# Shaping a minibinder for a VOC family protein

The target is a VOC family protein from Alphaproteobacteria.

Target sequence: MSDFVSGISPLYVDHLAVTTAEFEPCLRDYLAMPGARISRGPGFNDQQMVRFAFVQLADGFRVEILGLPETGDSPIMAHVERGGGAYHLCYAVADIDASLERAQAAGARVVVPPKPDPAHDGRPVAFLIHPAHGLVELVAAWPTMAAPAAAPAKASPVPTAPAAPSSAEAQPELVAAFRTVLRKLSTEEVTEARFGDAPGWDSLAHLQLVMEVERRLGIRIPTREMGNLTSFAAFAAHVEKILA

Starting binder: MTRLEKLKENLREELEFFKKMLKDEISSIEFYEEINLVSVRVKKGENIEDIAELFLWLFERVGVSPENVRIFIEEGGFIAFIEDEEEIEELKR

Every structure and outcome here reflects a computed prediction of the interface, not a laboratory measurement.

## The binder's helices and nearby loops

Q: For predicted binding to the target, is the L22F variant an upgrade or a downgrade?

A: A large downgrade, so the starting design remains the incumbent. Leu22, in binder helix 1, rests against target Leu204 and Leu207. With phenylalanine there, no reliable complex emerges, perhaps because the ring is too bulky for the space.

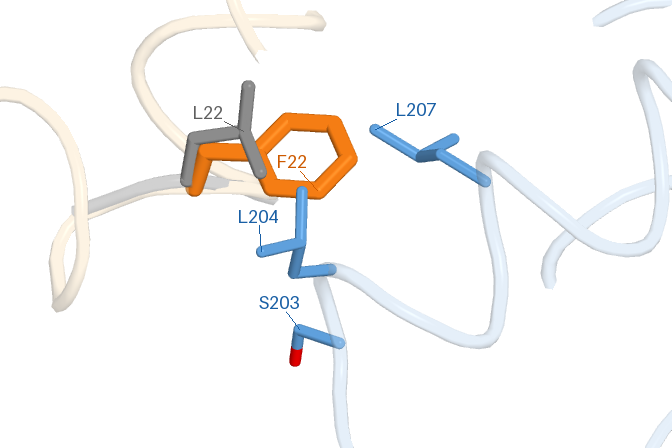
L22F overlaid on the earlier pose, with the old side chain gray, the new one orange, and target Ser203, Leu204 and Leu207 blue. In every panel, a dashed line is a polar contact in that particular model; only those that persist from model to model count as bonds in the text.

Q: Are W57R, P66A and F72E together expected to help or hurt?

A: They hurt badly. Binder Trp57 lies against target Leu207, Val210, Met211 and Met226 and hydrogen-bonds to Glu214, whereas binder Pro66 and Phe72 only graze the target. The variant cannot be placed confidently. Putting a charge on that greasy patch is a likely cause, though no swap is tested alone.

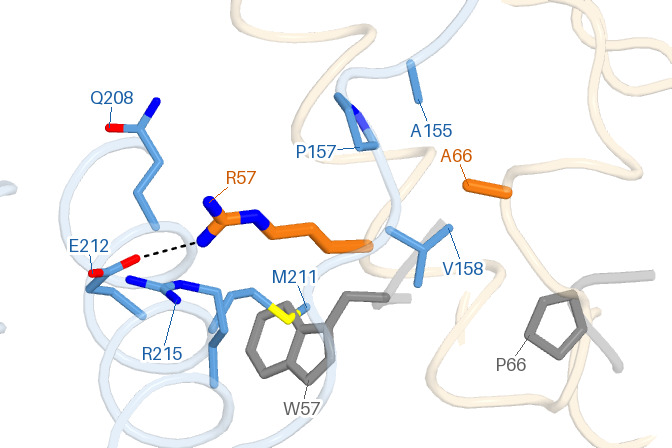
W57R and P66A, with target Pro157, Val158, Met211 and Arg215.

Q: Do F18V, L56D and R61Q make the modelled binder less effective?

A: Yes, far less effective. Binder Phe18 touches target Leu207, while binder Arg61 forms a salt bridge with target Glu214 and hydrogen-bonds to Thr223 and the Ile221 backbone. Binder Leu56 is peripheral. The variant has no dependable pose, and the blame cannot be divided among its swaps.

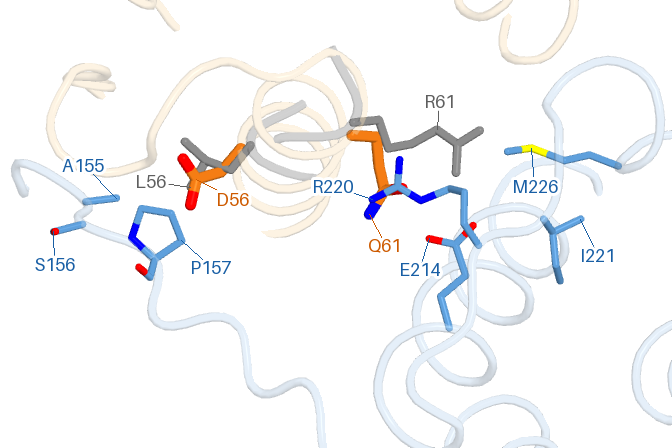
R61Q and L56D overlaid on the earlier pose, near target Ala155, Glu214, Arg220 and Ile221.

Q: Is E25H a predicted upgrade or downgrade?

A: An upgrade, and it becomes the incumbent. Binder Glu25, in a loop, sits near the likewise negative target Asp202. Histidine hydrogen-bonds to that aspartate and keeps the contact with target Leu204, so relief of repulsion plausibly explains the gain. The pose also shifts, giving binder Met21 a backbone hydrogen bond to target Ser203 and a contact with His206.

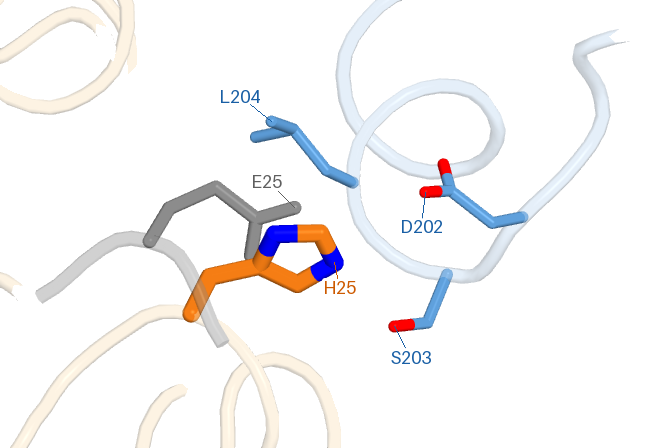
E25H beside target Asp202, Ser203 and Leu204.

Q: Does M21Q help or hurt predicted binding?

A: Neither, and the incumbent stays. In a shifted pose, binder Gln21 stops packing against target Ser203 and His206 but retains the Leu207 contact and the backbone hydrogen bond to Ser203.

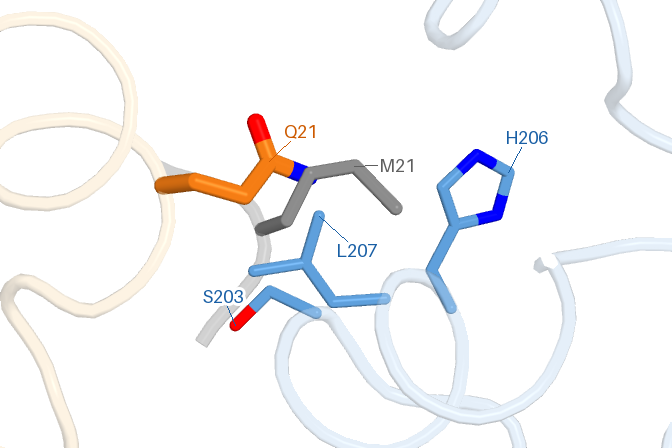
M21Q with target Ser203, His206 and Leu207.

Q: Is M21S expected to render the binder less effective?

A: No; about equally effective, and it is not kept. The pose shifts, and binder Ser21 gives up even the contact with target Leu207, leaving just the backbone bond to Ser203. Methionine's packing appears to contribute little.

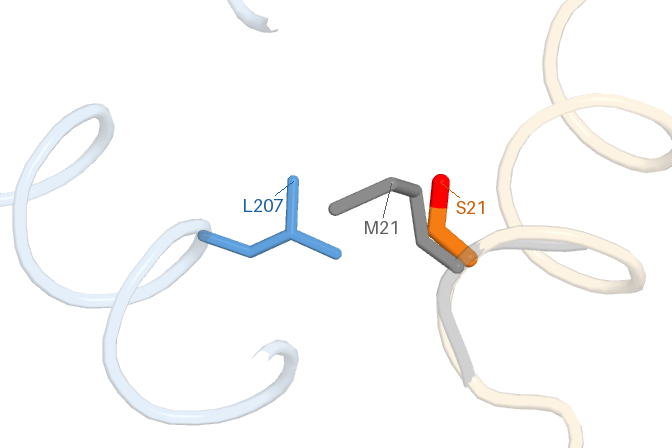
M21S near target Leu207, with the old binder overlaid on the new pose.

## The binder's strands and the helices beside them

Q: Is the variant with P66F, F72T and I73M a computed upgrade or downgrade?

A: Neither; a sideways move that leaves the incumbent in place. As the pose shifts, binder position 66 trades target Val158 for Pro157. Binder Thr72 replaces packing against target Arg37 with a hydrogen bond to the Ile38 backbone, and both it and binder Met73 meet target Ala151. These exchanges bring no clear net benefit.

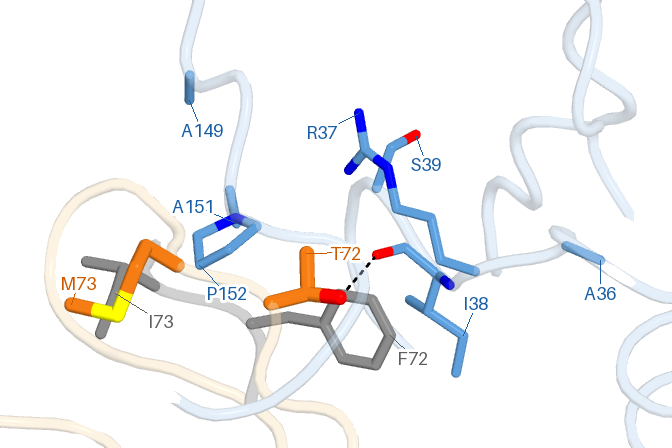
F72T and I73M with target Arg37, Ile38 and Ala151.

Q: Do L54Y, I73M and E75R help or hurt in the prediction?

A: They hurt severely, leaving no trustworthy pose. Binder Leu54 nestles among target Leu207, Gln208 and Met211, where a larger, more polar tyrosine may not fit. Binder Ile73 and Glu75 have little or no target contact, so L54Y is the main suspect, though unproven.

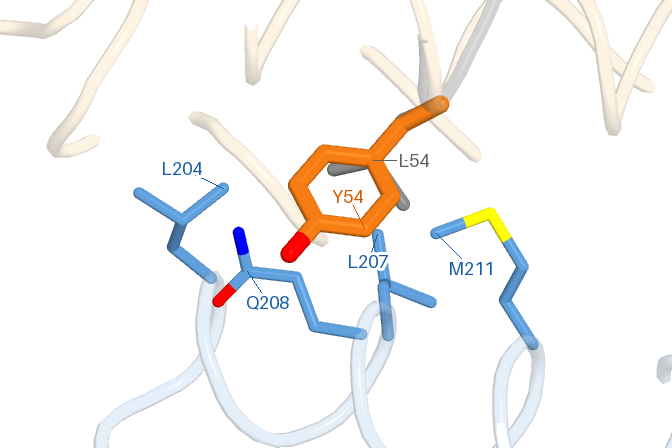
L54Y overlaid on the earlier pose, among target Leu204, Leu207, Gln208 and Met211.

Q: Do E74Q, I79V and F81Y make predicted binding less effective?

A: No, more effective, and all three join E25H in the incumbent. Binder Glu74 has no stable partner, but glutamine, whose amide can donate hydrogen bonds, engages the backbone of target Ile38 and Gly41 and touches Ser39. Binder Val79 eases away from target Ile38, and binder Tyr81 preserves the contact with target Leu31. The pose shifts too, bringing binder Tyr32 against target Glu24. The credit belongs to the set.

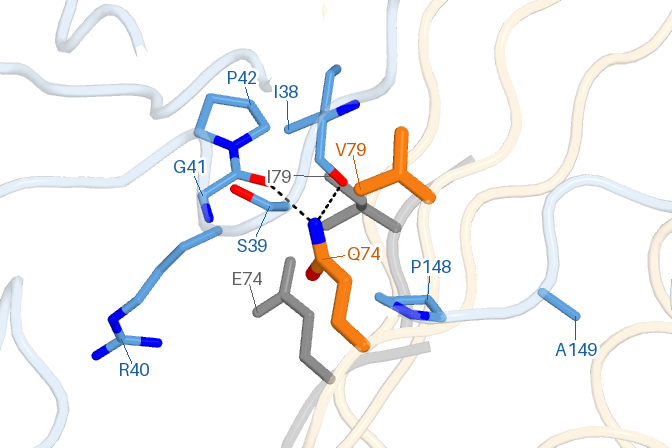
E74Q and I79V along target Ile38, Ser39, Gly41 and Pro42.

## The rim of the interface and beyond

Q: For modelled binding, is K8L an upgrade or a downgrade?

A: Neither, so the binder keeps Lys8. At this helix 1 position, neither side chain makes lasting contact with the target.

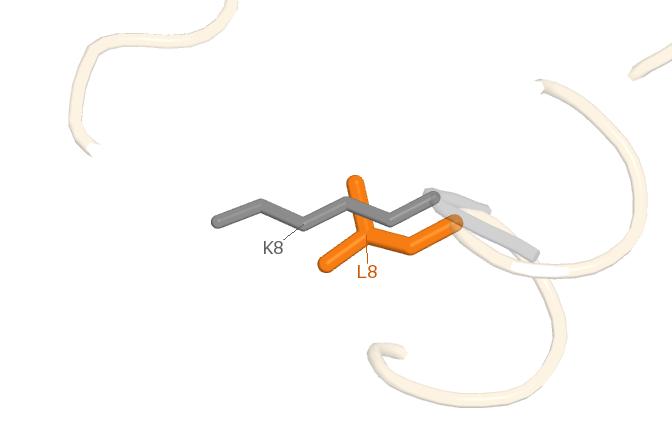
K8L, with no target residue near enough to draw.

Q: Are N36Y, D50E and E53A predicted to help or hurt?

A: Neither, and none is adopted. Binder Glu50 reaches far enough to hydrogen-bond to target Gln208, while binder Ala53 forfeits a salt bridge to target Arg215. Binder position 36 stays unengaged, and the bond from binder His25 to target Asp202 disappears. The gains and losses may cancel, or each may be minor.

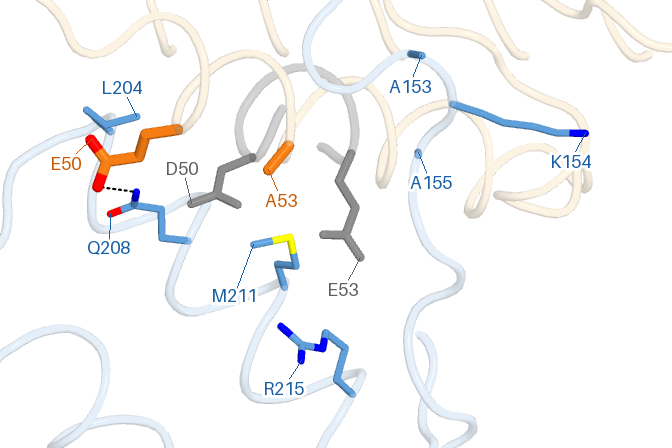
E53A and D50E with target Gln208, Met211 and Arg215.

Q: Do M21Q, D50E and D84N leave the modelled binder less effective?

A: No; about equally effective, so the incumbent stands. Binder Gln21 again holds target Ser203 and Leu207. Binder Glu50 only brushes target Gln208 this time, and binder Asn84 finds no partner. Elsewhere, binder Glu83 gains a salt bridge to target Lys154, while binder His25 loses its hydrogen bond.

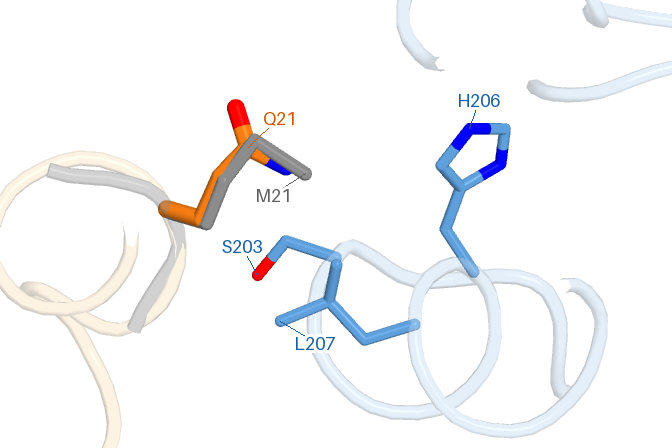
M21Q beside target Ser203, His206 and Leu207.

## Binder strand 3 and helix 1

Q: Is the variant with M21N, R70W and I73F an expected upgrade or downgrade?

A: A downgrade. Binder Arg70 hydrogen-bonds to the backbone of target Leu31 and Ala36, whereas tryptophan lies along target Pro152, Ala153 and Lys154. In the binder, Asn21 keeps only its backbone bond, Phe73 has no stable contact, and neighboring Phe72 loses its packing. Loosening of this strand may explain the result, but no swap is isolated.

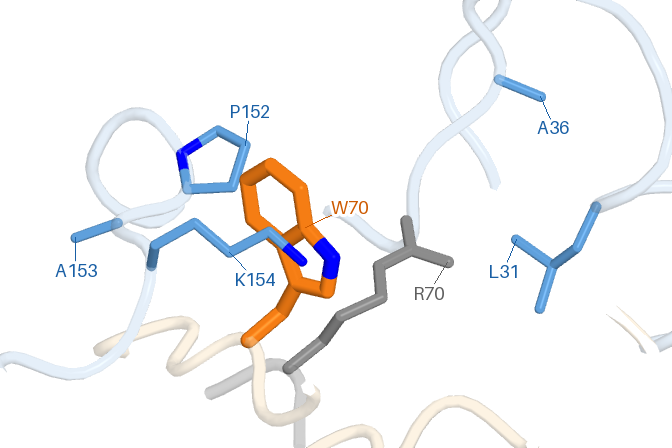
R70W with target Leu31, Ala36, Pro152, Ala153 and Lys154.

Q: Do M21Q, F72D and D84N help or hurt computed binding?

A: They help, and all three enter the incumbent. Binder Phe72 leans on target Leu31, Arg37 and Ile38. Aspartate stays against the positive Arg37 and hydrogen-bonds to the Ile38 backbone. Binder Tyr32 and Ser39 gain bonds to the backbone of target Gly43 and Pro42, respectively, although binder His25 loses its bond to target Asp202 and binder Arg70 its bond to target Leu31. M21Q and D84N bring no gain alongside D50E, which points toward F72D without strictly isolating it.

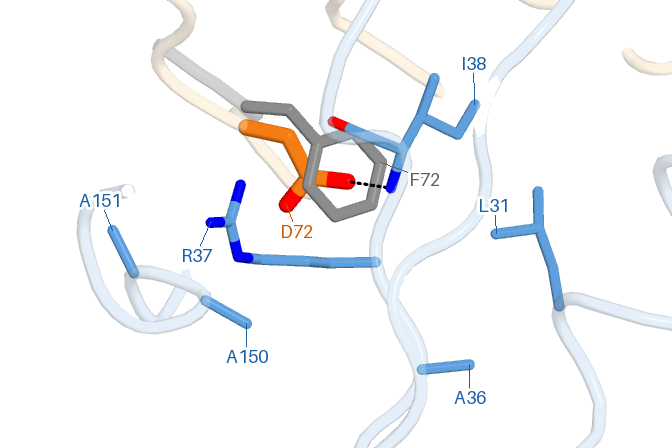
F72D with target Leu31, Ala36, Arg37 and Ile38.

Q: Are E14L, E67N and R70S predicted to render the binder less effective?

A: Yes, much less effective. Binder Leu14 cannot reproduce glutamate's hydrogen bond to target Thr223, and nearby binder Phe17 comes away from Thr223 and Met226. Binder Ser70 drops the bond to the target Ala36 backbone, while binder position 67 has little contact to lose. Damage at the helix, the strand or both could be responsible.

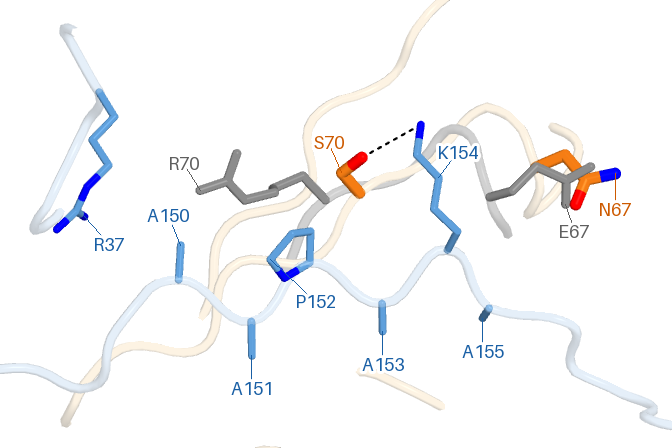
R70S and E67N near target Arg37, Pro152 and Ala153.

## Around target Met211 and Met226

Q: For predicted binding, is the variant with F17H, E46F and V69I an upgrade or a downgrade?

A: A steep downgrade. Binder Phe17 covers target Thr223 and Met226, but the smaller, more polar histidine reaches only Thr223. The other swaps remove faint contacts. Binder Glu53 also loses its salt bridge, and binder Tyr81 leaves target Leu31. Lost hydrophobic packing may contribute, though F17H cannot be singled out.

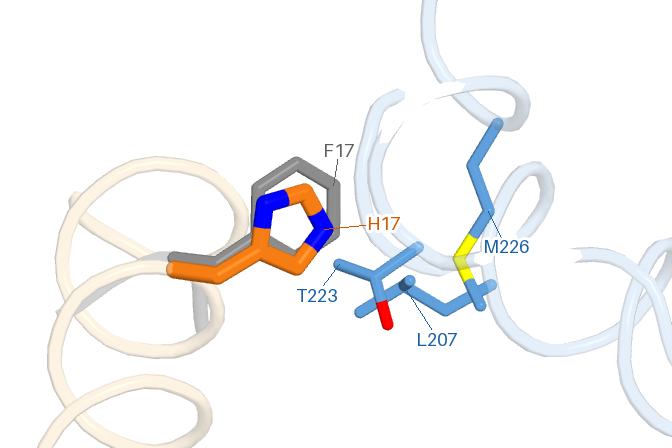
F17H with target Leu207, Thr223 and Met226.

Q: Is E53A alone expected to help or hurt?

A: Neither, and the incumbent keeps Glu53. Alanine surrenders the salt bridge to target Arg215 and most of the contact with Met211, suggesting that these interactions are dispensable.

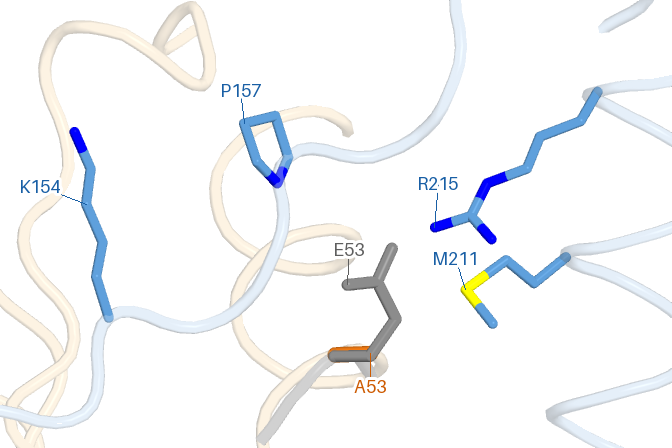
E53A beside target Met211 and Arg215.

Q: Does W57Y make modelled binding less effective?

A: Yes, far less effective. Binder Trp57 spans target Leu207, Val210, Met211, Glu214 and Met226 and hydrogen-bonds to Glu214. Tyrosine retains only Met211. This lone swap suggests that the site needs tryptophan's broad ring system, its hydrogen bond, or both.

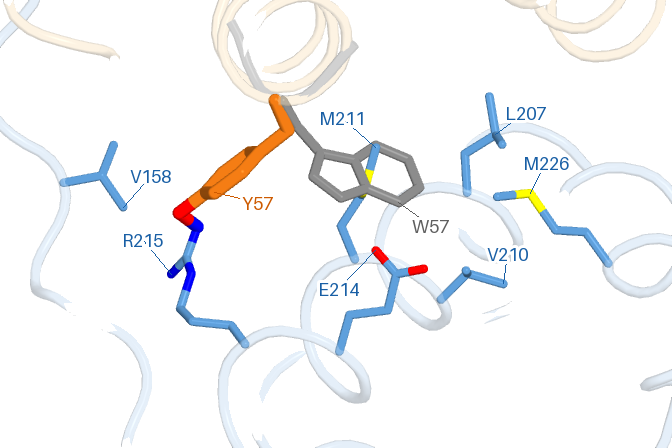
W57Y with target Leu207, Val210, Met211, Glu214 and Met226.

## What this target wants from a binder

The best design carries M21Q, E25H, F72D, E74Q, I79V, F81Y and D84N. It is predicted to bind far better than the start, with a confidently modelled interface.

Final binder: MTRLEKLKENLREELEFFKKQLKDHISSIEFYEEINLVSVRVKKGENIEDIAELFLWLFERVGVSPENVRIDIQEGGFVAYIENEEEIEELKR

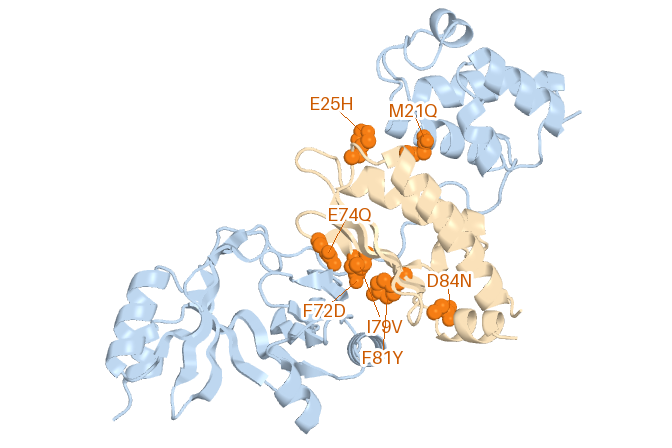
The whole final complex, with the target pale blue, the binder pale orange and side chains that differ from the start as orange spheres.

The predictions favor a closely fitted hydrophobic core against target Leu204, Leu207, Met211 and Met226. Single swaps support tryptophan at binder position 57 and leucine at 22. Combined swaps suggest, less firmly, keeping binder Phe17, Phe18 and Leu54, along with the polar anchors Glu14 and Arg61 near target Thr223.

Beside target Asp202, they favor histidine over glutamate at binder position 25. Avoiding the like charge probably matters more than the hydrogen bond, which the best design lacks. Along target Ala36 to Gly43, they favor polar side chains that can bond to backbone, as binder Arg70, Asp72 and Gln74 do, although that evidence also comes from combined swaps.

The binder tolerates leucine at position 8, glutamine or serine at 21, and alanine at 53. The predictions argue against crowding the core with larger rings, shrinking its aromatic side chains, introducing charge into it, or stripping away the polar anchors.